The target is a response regulator from Comamonadaceae, or possibly one domain of it. The site is a mostly helical surface with hydrophobic patches and acidic side chains, and the binder is a nanobody of 119 residues. All structures and binding effects described here are computed, and none has been measured.

Target sequence: MHLQAYVIEDNPTIRENLVGTLEELTSVRVAGTSATEDEAIGWIEANPDGWDLVIVDLFLKQGSGIHLAERIARRRPSQKIVVFSNYINPSVRKRCAQIGVDAVFDKSTEIDALVDYCAHQCFRIAQAHREAA

Starting nanobody: QVQLQESGGGLVQAGGSLRLSCAASGIIISDAIAAWYRQTPGKQRERIAIIYTTGFTSYVDSVKGRFTISRDDAKNTMYLQMNSLIPEDTAVYYCNLVKFEDLQLLSFWGRGTQVTVSS

A model of the two together, with the target as the first chain:
Amino acid sequence: MHLQAYVIEDNPTIRENLVGTLEELTSVRVAGTSATEDEAIGWIEANPDGWDLVIVDLFLKQGSGIHLAERIARRRPSQKIVVFSNYINPSVRKRCAQIGVDAVFDKSTEIDALVDYCAHQCFRIAQAHREAA
Amino acid sequence: QVQLQESGGGLVQAGGSLRLSCAASGIIISDAIAAWYRQTPGKQRERIAIIYTTGFTSYVDSVKGRFTISRDDAKNTMYLQMNSLIPEDTAVYYCNLVKFEDLQLLSFWGRGTQVTVSS
């Protein structure tokens, strides 16, 4: 039972480390990654039910993570959008909450919290599948 | 320097119990993600239990309900309580701590302790 995640991050070192961390420490499966807003939108539109979790960096060299989060905010209740980014402050958190982002994690201080969140989501998805059967 | 030392392994009869300990120095266990792995000869090492920094725990199906991971922050020690042991639990058990530093995953391992379950 694997939670399907999609990661938008344009730094290849950070992207590789994040994917490796999630797949090693949780039962997340990363179904895809992208470095740009347009690439992410293309994948999400082609796979509307193929993801349980999207992890978004707000500050992309090409495109905008906040705009991406706005464009995909309307989703199934089981689908979660989380932000994993530098430059997280109270104003950024408020803006993410207004958009409907499910959680916000600061890259410099909160990677443990992101990993814990993902582990909880894996449990939630697995529990929901057992109860639906 | 980070050092992890397992203890508590040994020979036990099927149906018995055993408690493994992993004492840490040079790292604070409560600041790390902690896990127990086991390995039998010729097989890949398997993570069987994990405790996250928040205290959330997860187990593989084969040990769920029989094994309990925990930690004692005052002693800087992680434990694996193993109940209702079966011969298939025979393995070398390793403690593992993972800490993040500058977005890099740092992983630390103990030397392992042998658990042998006789029928």
């Amino acid at each position: 039972m694997h939670l399907q995640a999609y990661v938008i991050e344009d730094n290849p070192t950070i992207r590789e480390n994040l994917v490796g961390t999630l797949e090693e420490l949780t039962s997340v499966r990363v179904a895809g990654t992208s470095a740009t807003e347009d690439e992410a939108i293309g994948w999400i539109e082609a796979n509307p039910d193929g993801w349980d979790l999207v992890i978004v960096d707000l500050f992309l060299k090409q495109g905008s993570g906040i705009h991406l989060a706005e464009r995909i905010a309307r989703r199934r209740p089981s689908q979660k959008i989380v932000v994993f980014s530098n430059y997280i402050n109270p104003s950024v958190r408020k803006r993410c909450a207004q958009i409907g982002v499910d959680a916000v994690f600061d890259k410099s201080t909160e990677i443990d919290a992101l990993v814990d969140y993902c582990a909880h989501q894996c449990f939630r998805i697995a529990q929901a599948h057992r109860e639906a059967a | 320097q980070v050092q992890l030392q397992e203890s508590g392994g040994g020979l036990v009869q099927a149906g018995g119990s055993l408690r493994l300990s992993c004492a840490a120095s040079g790292i604070i266990i409560s600041d790390a993600i902690a896990a127990w792995y086991r390995q039998t000869p010729g097989k890949q090492r398997e993570r069987i239990a994990i405790i996250y920094t928040t205290g959330f725990t997860s187990y593989v199906d084969s040990v769920k309900g029989r094994f309990t991971i925990s930690r004692d922050d005052a002693k800087n020690t992680m434990y694996l309580q193993m109940n209702s042991l079966i011969p298939e639990d025979t393995a070398v058990y390793y403690c593992n701590l993972v800490k993040f530093e500058d977005l890099q995953l740092l992983s630390f391992w103990g030397r392992g302790t042998q658990v042998t379950v006789s029928s």

Numbering runs sequentially along each chain rather than following an antibody scheme. Each trial changes the nanobody and is compared with the incumbent, the best design up to that point.

Trial 1 is I33V, in CDR1, where Ile33 rests against the target's Val115. Carrying I33V, the binder is predicted to attach less firmly. No reliable pose emerges, so any explanation is tentative, but valine may be too short to fill this hydrophobic spot.

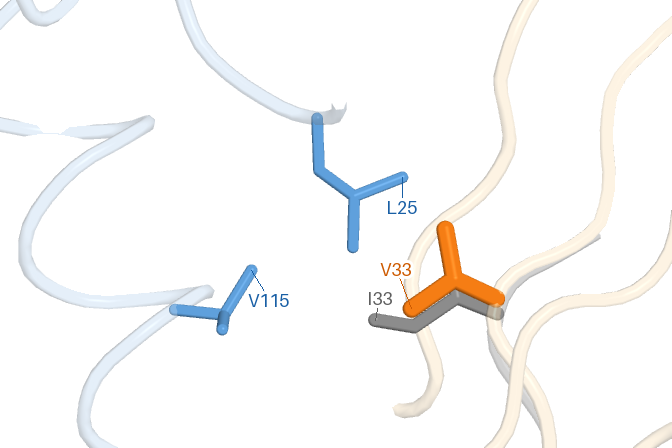
I33V beside target Leu25 and Val115, with the old side chain in gray, the new one in orange and target residues in blue. Here and below, any dashes link polar atoms that lie close in one sampled model; some don't hold up in repeat predictions, and the text doesn't count them.

Trial 2 is T54S, in CDR2. Thr54 hydrogen-bonds to the target's Asp116 and also packs against it. The prediction classes this mutant as affinity-enhancing, and it becomes the incumbent. Serine keeps the hydrogen bond without the packing, which suggests that the hydroxyl is useful and the methyl dispensable beside a carboxylate.

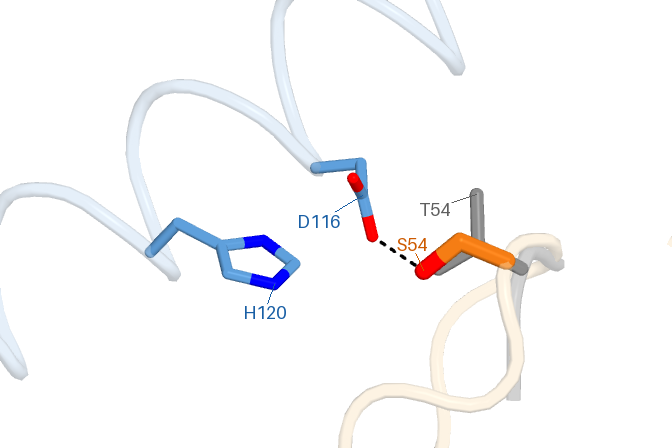
T54S with target Asp116 and His120.

Trial 3 is Y52V+F100N. In CDR2, Tyr52 hydrogen-bonds to the backbone of target Leu25 and lies against Val115 and Ala119. In CDR3, Phe100 touches target Thr21, Leu25, Ile111 and Asp112. The pair appears highly detrimental to predicted binding. The complex cannot be modelled with confidence, perhaps because two well-packed rings disappear together, though neither change can be singled out.

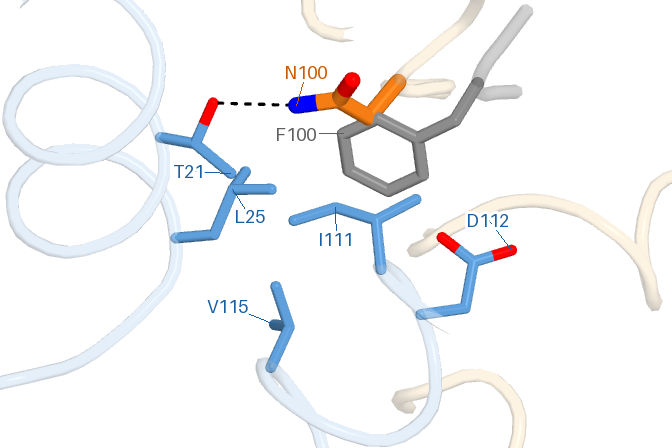
F100N with target Thr21, Leu25, Ile111, Asp112 and Val115.

Trial 4 is L105M, in CDR3, where Leu105 contacts target Leu25. This change greatly improves predicted affinity and is carried forward. Methionine keeps Leu25 and also reaches Glu24, probably because its longer, unbranched chain can follow the helix surface.

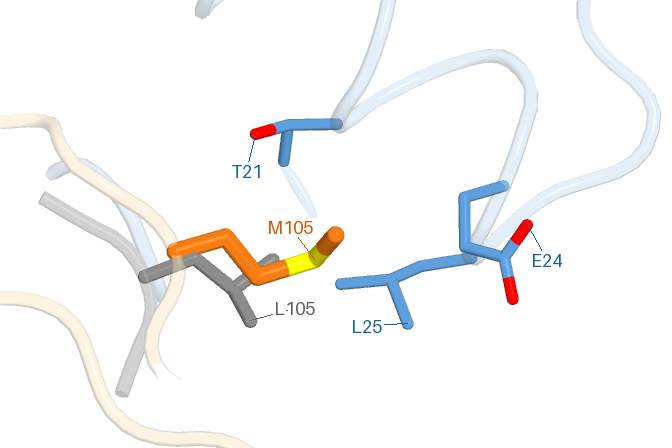
L105M with target Thr21, Glu24 and Leu25.

Trial 5 is T53D, at a CDR2 threonine that only grazes target Asp112. Were the binder to take it on, the expected result would be a large loss of binding. Aspartate packs against Asp112, bringing negative charges together, and repulsion is the likely cost. Elsewhere, binder Tyr52 gains contact with Asp116, while binder Leu103 loses Phe84.

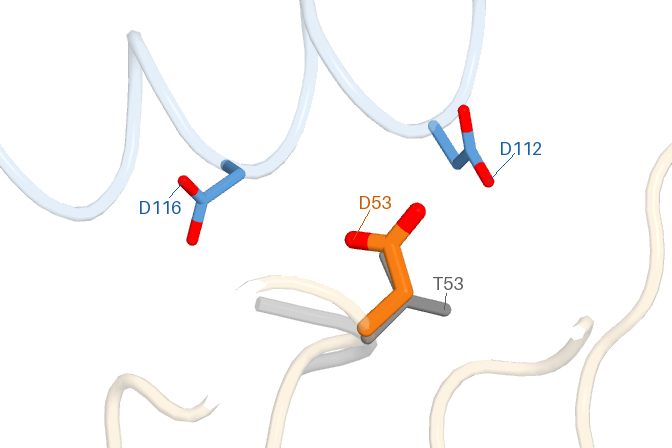
T53D with target Asp112 and Asp116.

Trial 6 is I50Y+S54G, both in CDR2. Ile50 brushes target Leu25, and Ser54 hydrogen-bonds to Asp116. With both changes, the binder is predicted to hold on far less firmly. Tyr50 packs against Leu25 and hydrogen-bonds to the backbone of target Glu24, while Gly54 bonds to Asp116 through its own backbone. These contacts do not explain the loss, and either change could be responsible.

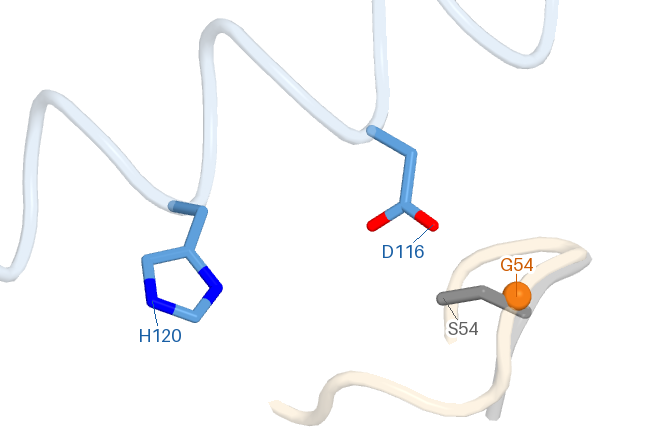
S54G with target Asp116 and His120.

Trial 7 is F100S, replacing a ring that sits against target Thr21 and Ile111 in the incumbent's model. The mutant's computed classification is strongly affinity-reducing. Serine hardly reaches Ile111. Binder Met105 picks up Thr21 and Ile111, but binder Leu103 loses Ile14, Phe84 and Ile111, so the ring may support the arrangement of CDR3 as well as covering hydrophobic surface.

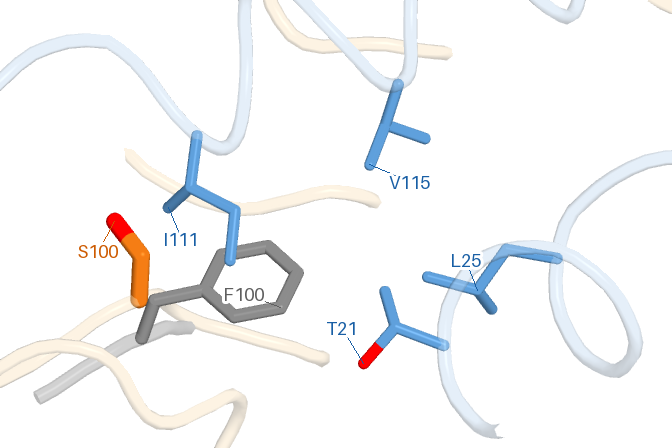
F100S with target Thr21, Leu25, Ile111 and Val115.

Trial 8 is F56E, in CDR2, where Phe56 lies across target Ala119, His120 and Phe123. In the prediction, F56E appears very harmful to binding. There is no dependable pose to inspect, but a carboxylate is plausibly a poor partner for this largely nonpolar, aromatic patch, especially with target Asp116 nearby.

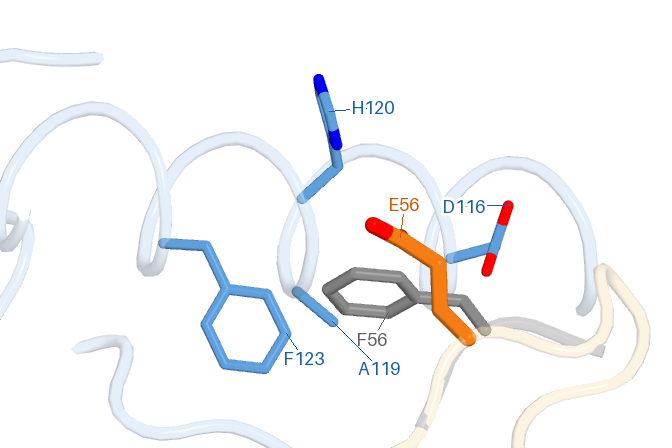
F56E with target Asp116, Ala119, His120 and Phe123.

Trial 9 is I29V+S58L, in CDR1 and CDR2 respectively. Neither original residue touches the target consistently. The pair improves predicted affinity, and both changes join the incumbent. Val29 still makes no lasting contact, while Leu58 packs against target Phe123. Extra hydrophobic coverage is a reasonable explanation, although neither change is tested alone.

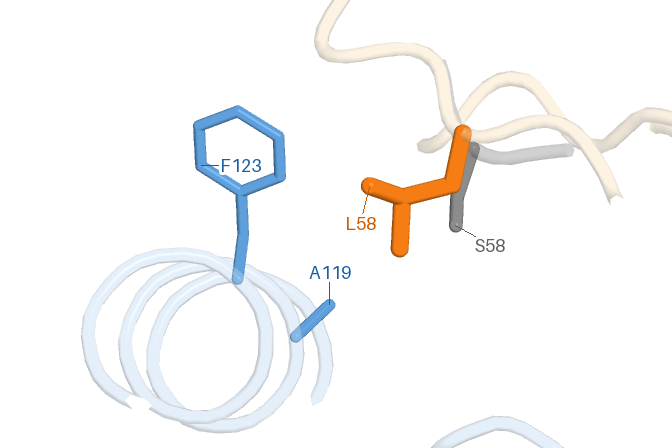
S58L with target Ala119 and Phe123.

Trial 10 is Y52I, removing the tyrosine that bonds to the target's Leu25 backbone and covers Val115 and Ala119. Adopting it would, by the prediction, bring a large loss of binding. As with the pair containing Y52V, no trustworthy pose results. A branched aliphatic side chain offers neither the ring's reach nor its hydroxyl, and either could matter.

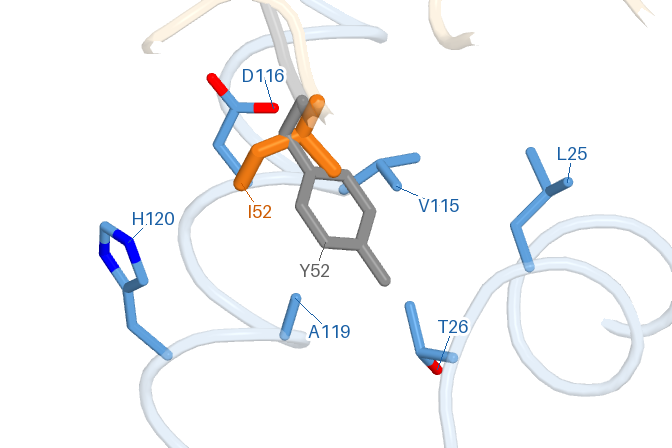
Y52I with target Leu25, Thr26, Val115, Asp116, Ala119 and His120.

Trial 11 is F100Y, adding a hydroxyl to the ring that now contacts target Thr21, Leu25, Ile111 and Asp112. Carrying it, the binder is expected to attach much less firmly. Tyrosine retains Thr21 and Ile111 but loses Leu25 and Asp112, and the backbone of binder Leu103 gains a hydrogen bond to Asn17. The spot seems to suit a wholly nonpolar ring, with little tolerance for an added polar tip.

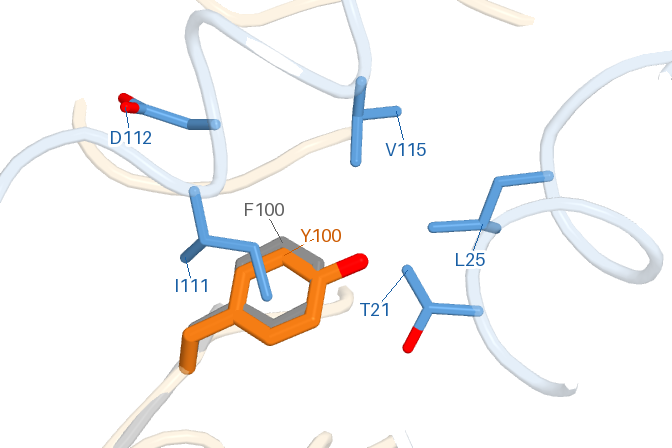
F100Y with target Thr21, Leu25, Ile111, Asp112 and Val115.

Trial 12 is F56L, at the ring covering target Ala119, His120 and Phe123. This mutant is predicted to be affinity-reducing. Leucine keeps Ala119 and His120 but misses Phe123, suggesting that hydrophobicity without the ring's shape is insufficient.

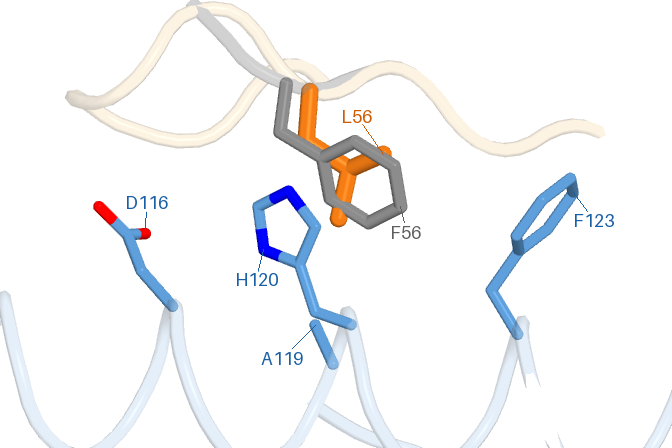
F56L with target Asp116, Ala119, His120 and Phe123.

Trial 13 is L103H, in CDR3. Leu103 nestles against target Ile14, Phe84, Lys107 and Ile111. The change appears detrimental to modelled binding. Histidine keeps Ile14 and Lys107 and makes a backbone hydrogen bond to Asn17, while binder Thr53 gains a bond to Asp112. Those additions apparently do not repay the lost hydrophobic packing with Phe84 and Ile111.

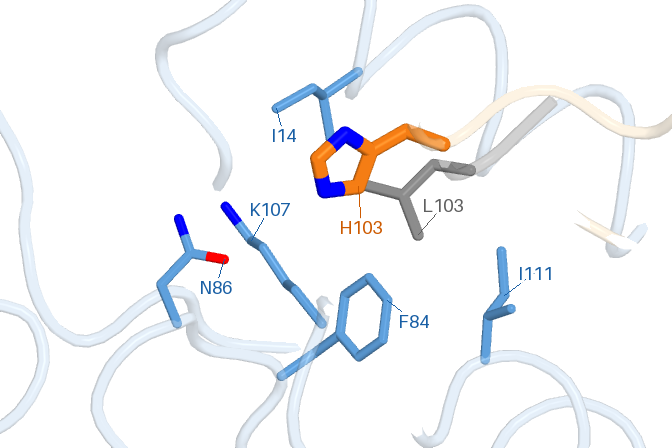
L103H with target Ile14, Phe84, Asn86, Lys107 and Ile111.

Trial 14 is F56Y, again at the phenylalanine on target Ala119, His120 and Phe123. It weakens predicted affinity for the target. Tyrosine keeps Ala119 and His120 but loses Phe123, and binder Ile33 comes away from Val115. Accommodating the hydroxyl may shift the ring and the surrounding interface.

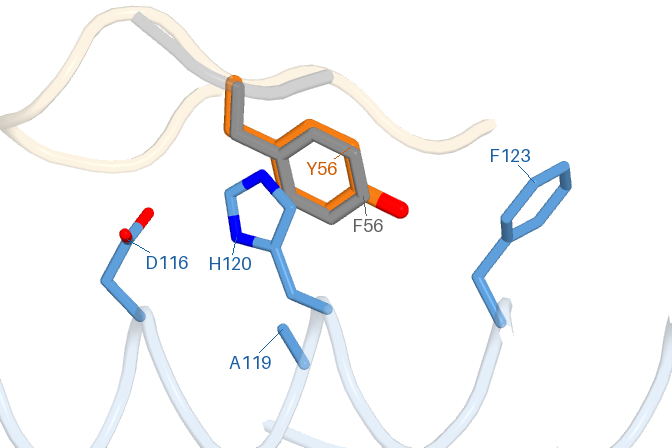
F56Y with target Asp116, Ala119, His120 and Phe123.

Trial 15 is Q104P, at a CDR3 glutamine in marginal contact with target Asn17. Were the binder to take it on, a loss of binding would be expected. Proline packs against Asn17, and neighbouring Leu103 trades target Ile14 and Lys107 for Leu18. Binder Thr53 gains a hydrogen bond to Asp112, binder Phe100 reaches Val115, and binder Lys64 moves away from the like-charged Arg130. Despite those apparent gains, proline's constrained backbone may leave the loop less well seated.

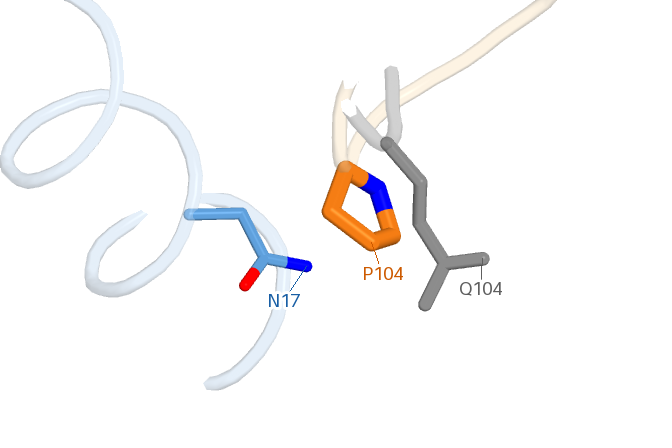
Q104P with target Asn17.

Trial 16 is I33L+F56W. Ile33 touches target Val115, and Phe56 covers Ala119, His120 and Phe123. With this pair, the binder is predicted to attach far less firmly. Tryptophan keeps the same partners, whereas Leu33 only skims Leu25, Asp112 and Val115. Looser packing at 33, extra bulk at 56, or both could be the cause.

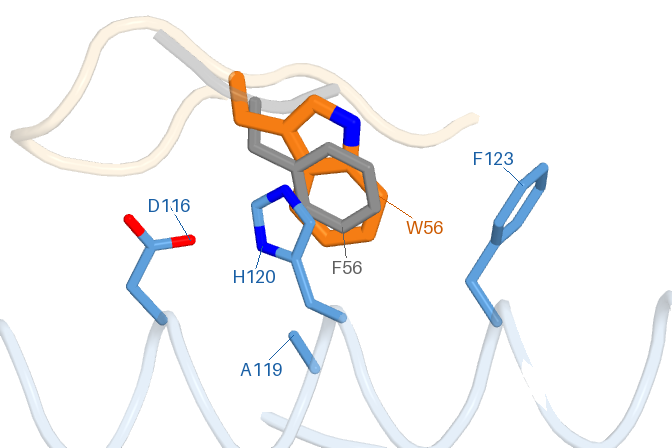
F56W with target Asp116, Ala119, His120 and Phe123.

Trial 17 is F100N alone, replacing the ring against target Thr21, Leu25, Ile111 and Asp112. The prediction classes it as affinity-reducing. Asparagine keeps Ile111 and hydrogen-bonds to Asp112, but Thr21 and Leu25 are lost, as is binder Leu103's contact with Lys107. The new bond may soften the penalty without making up for the missing nonpolar surface.

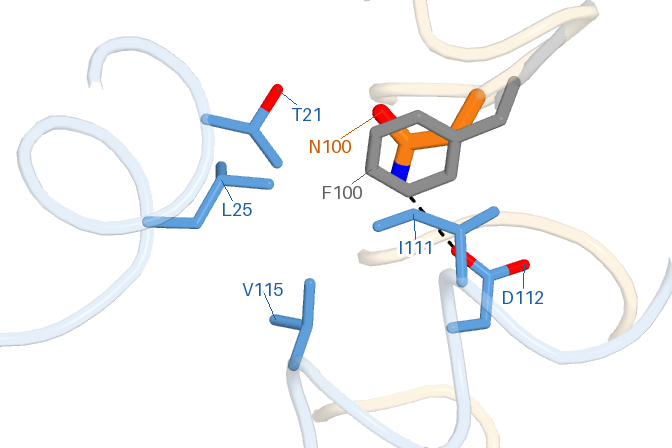
F100N with target Thr21, Leu25, Ile111, Asp112 and Val115.

The best design overall carries I29V+T54S+S58L+L105M. It has a confidently modelled interface and is predicted to bind far better than the starting nanobody.

Final nanobody: QVQLQESGGGLVQAGGSLRLSCAASGIIVSDAIAAWYRQTPGKQRERIAIIYTSGFTLYVDSVKGRFTISRDDAKNTMYLQMNSLIPEDTAVYYCNLVKFEDLQMLSFWGRGTQVTVSS

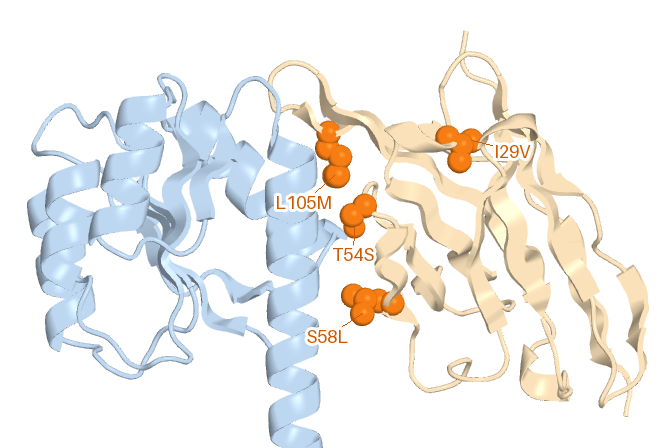
The final complex, with the target in pale blue, the binder in pale orange and the side chains that differ from the start as orange spheres.

For this target, the predictions favor closely fitted hydrophobic side chains supported by well-placed hydrogen bonds. In CDR3, that means phenylalanine at 100 against the target's Leu25 and Ile111, leucine at 103 against Ile14 and Phe84, and methionine at 105 along Glu24 and Leu25. In CDR1, isoleucine at 33 suits target Val115. In CDR2, they favor tyrosine at 52 to reach the target's Leu25 backbone, a small hydroxyl-bearing residue at 54 for Asp116, and phenylalanine at 56 across Ala119, His120 and Phe123. Leucine at 58 may usefully extend that patch. Binder Arg47 and Val98 also contact target Glu24 and Leu25 respectively, but their importance is untested.

The predictions argue against acidic residues at 53 or 56, proline at 104, shortening the side chain at 33, and replacing the rings at 52, 56 or 100. Even swapping phenylalanine for tyrosine is disfavored, and new hydrogen bonds do not appear to compensate for lost hydrophobic packing.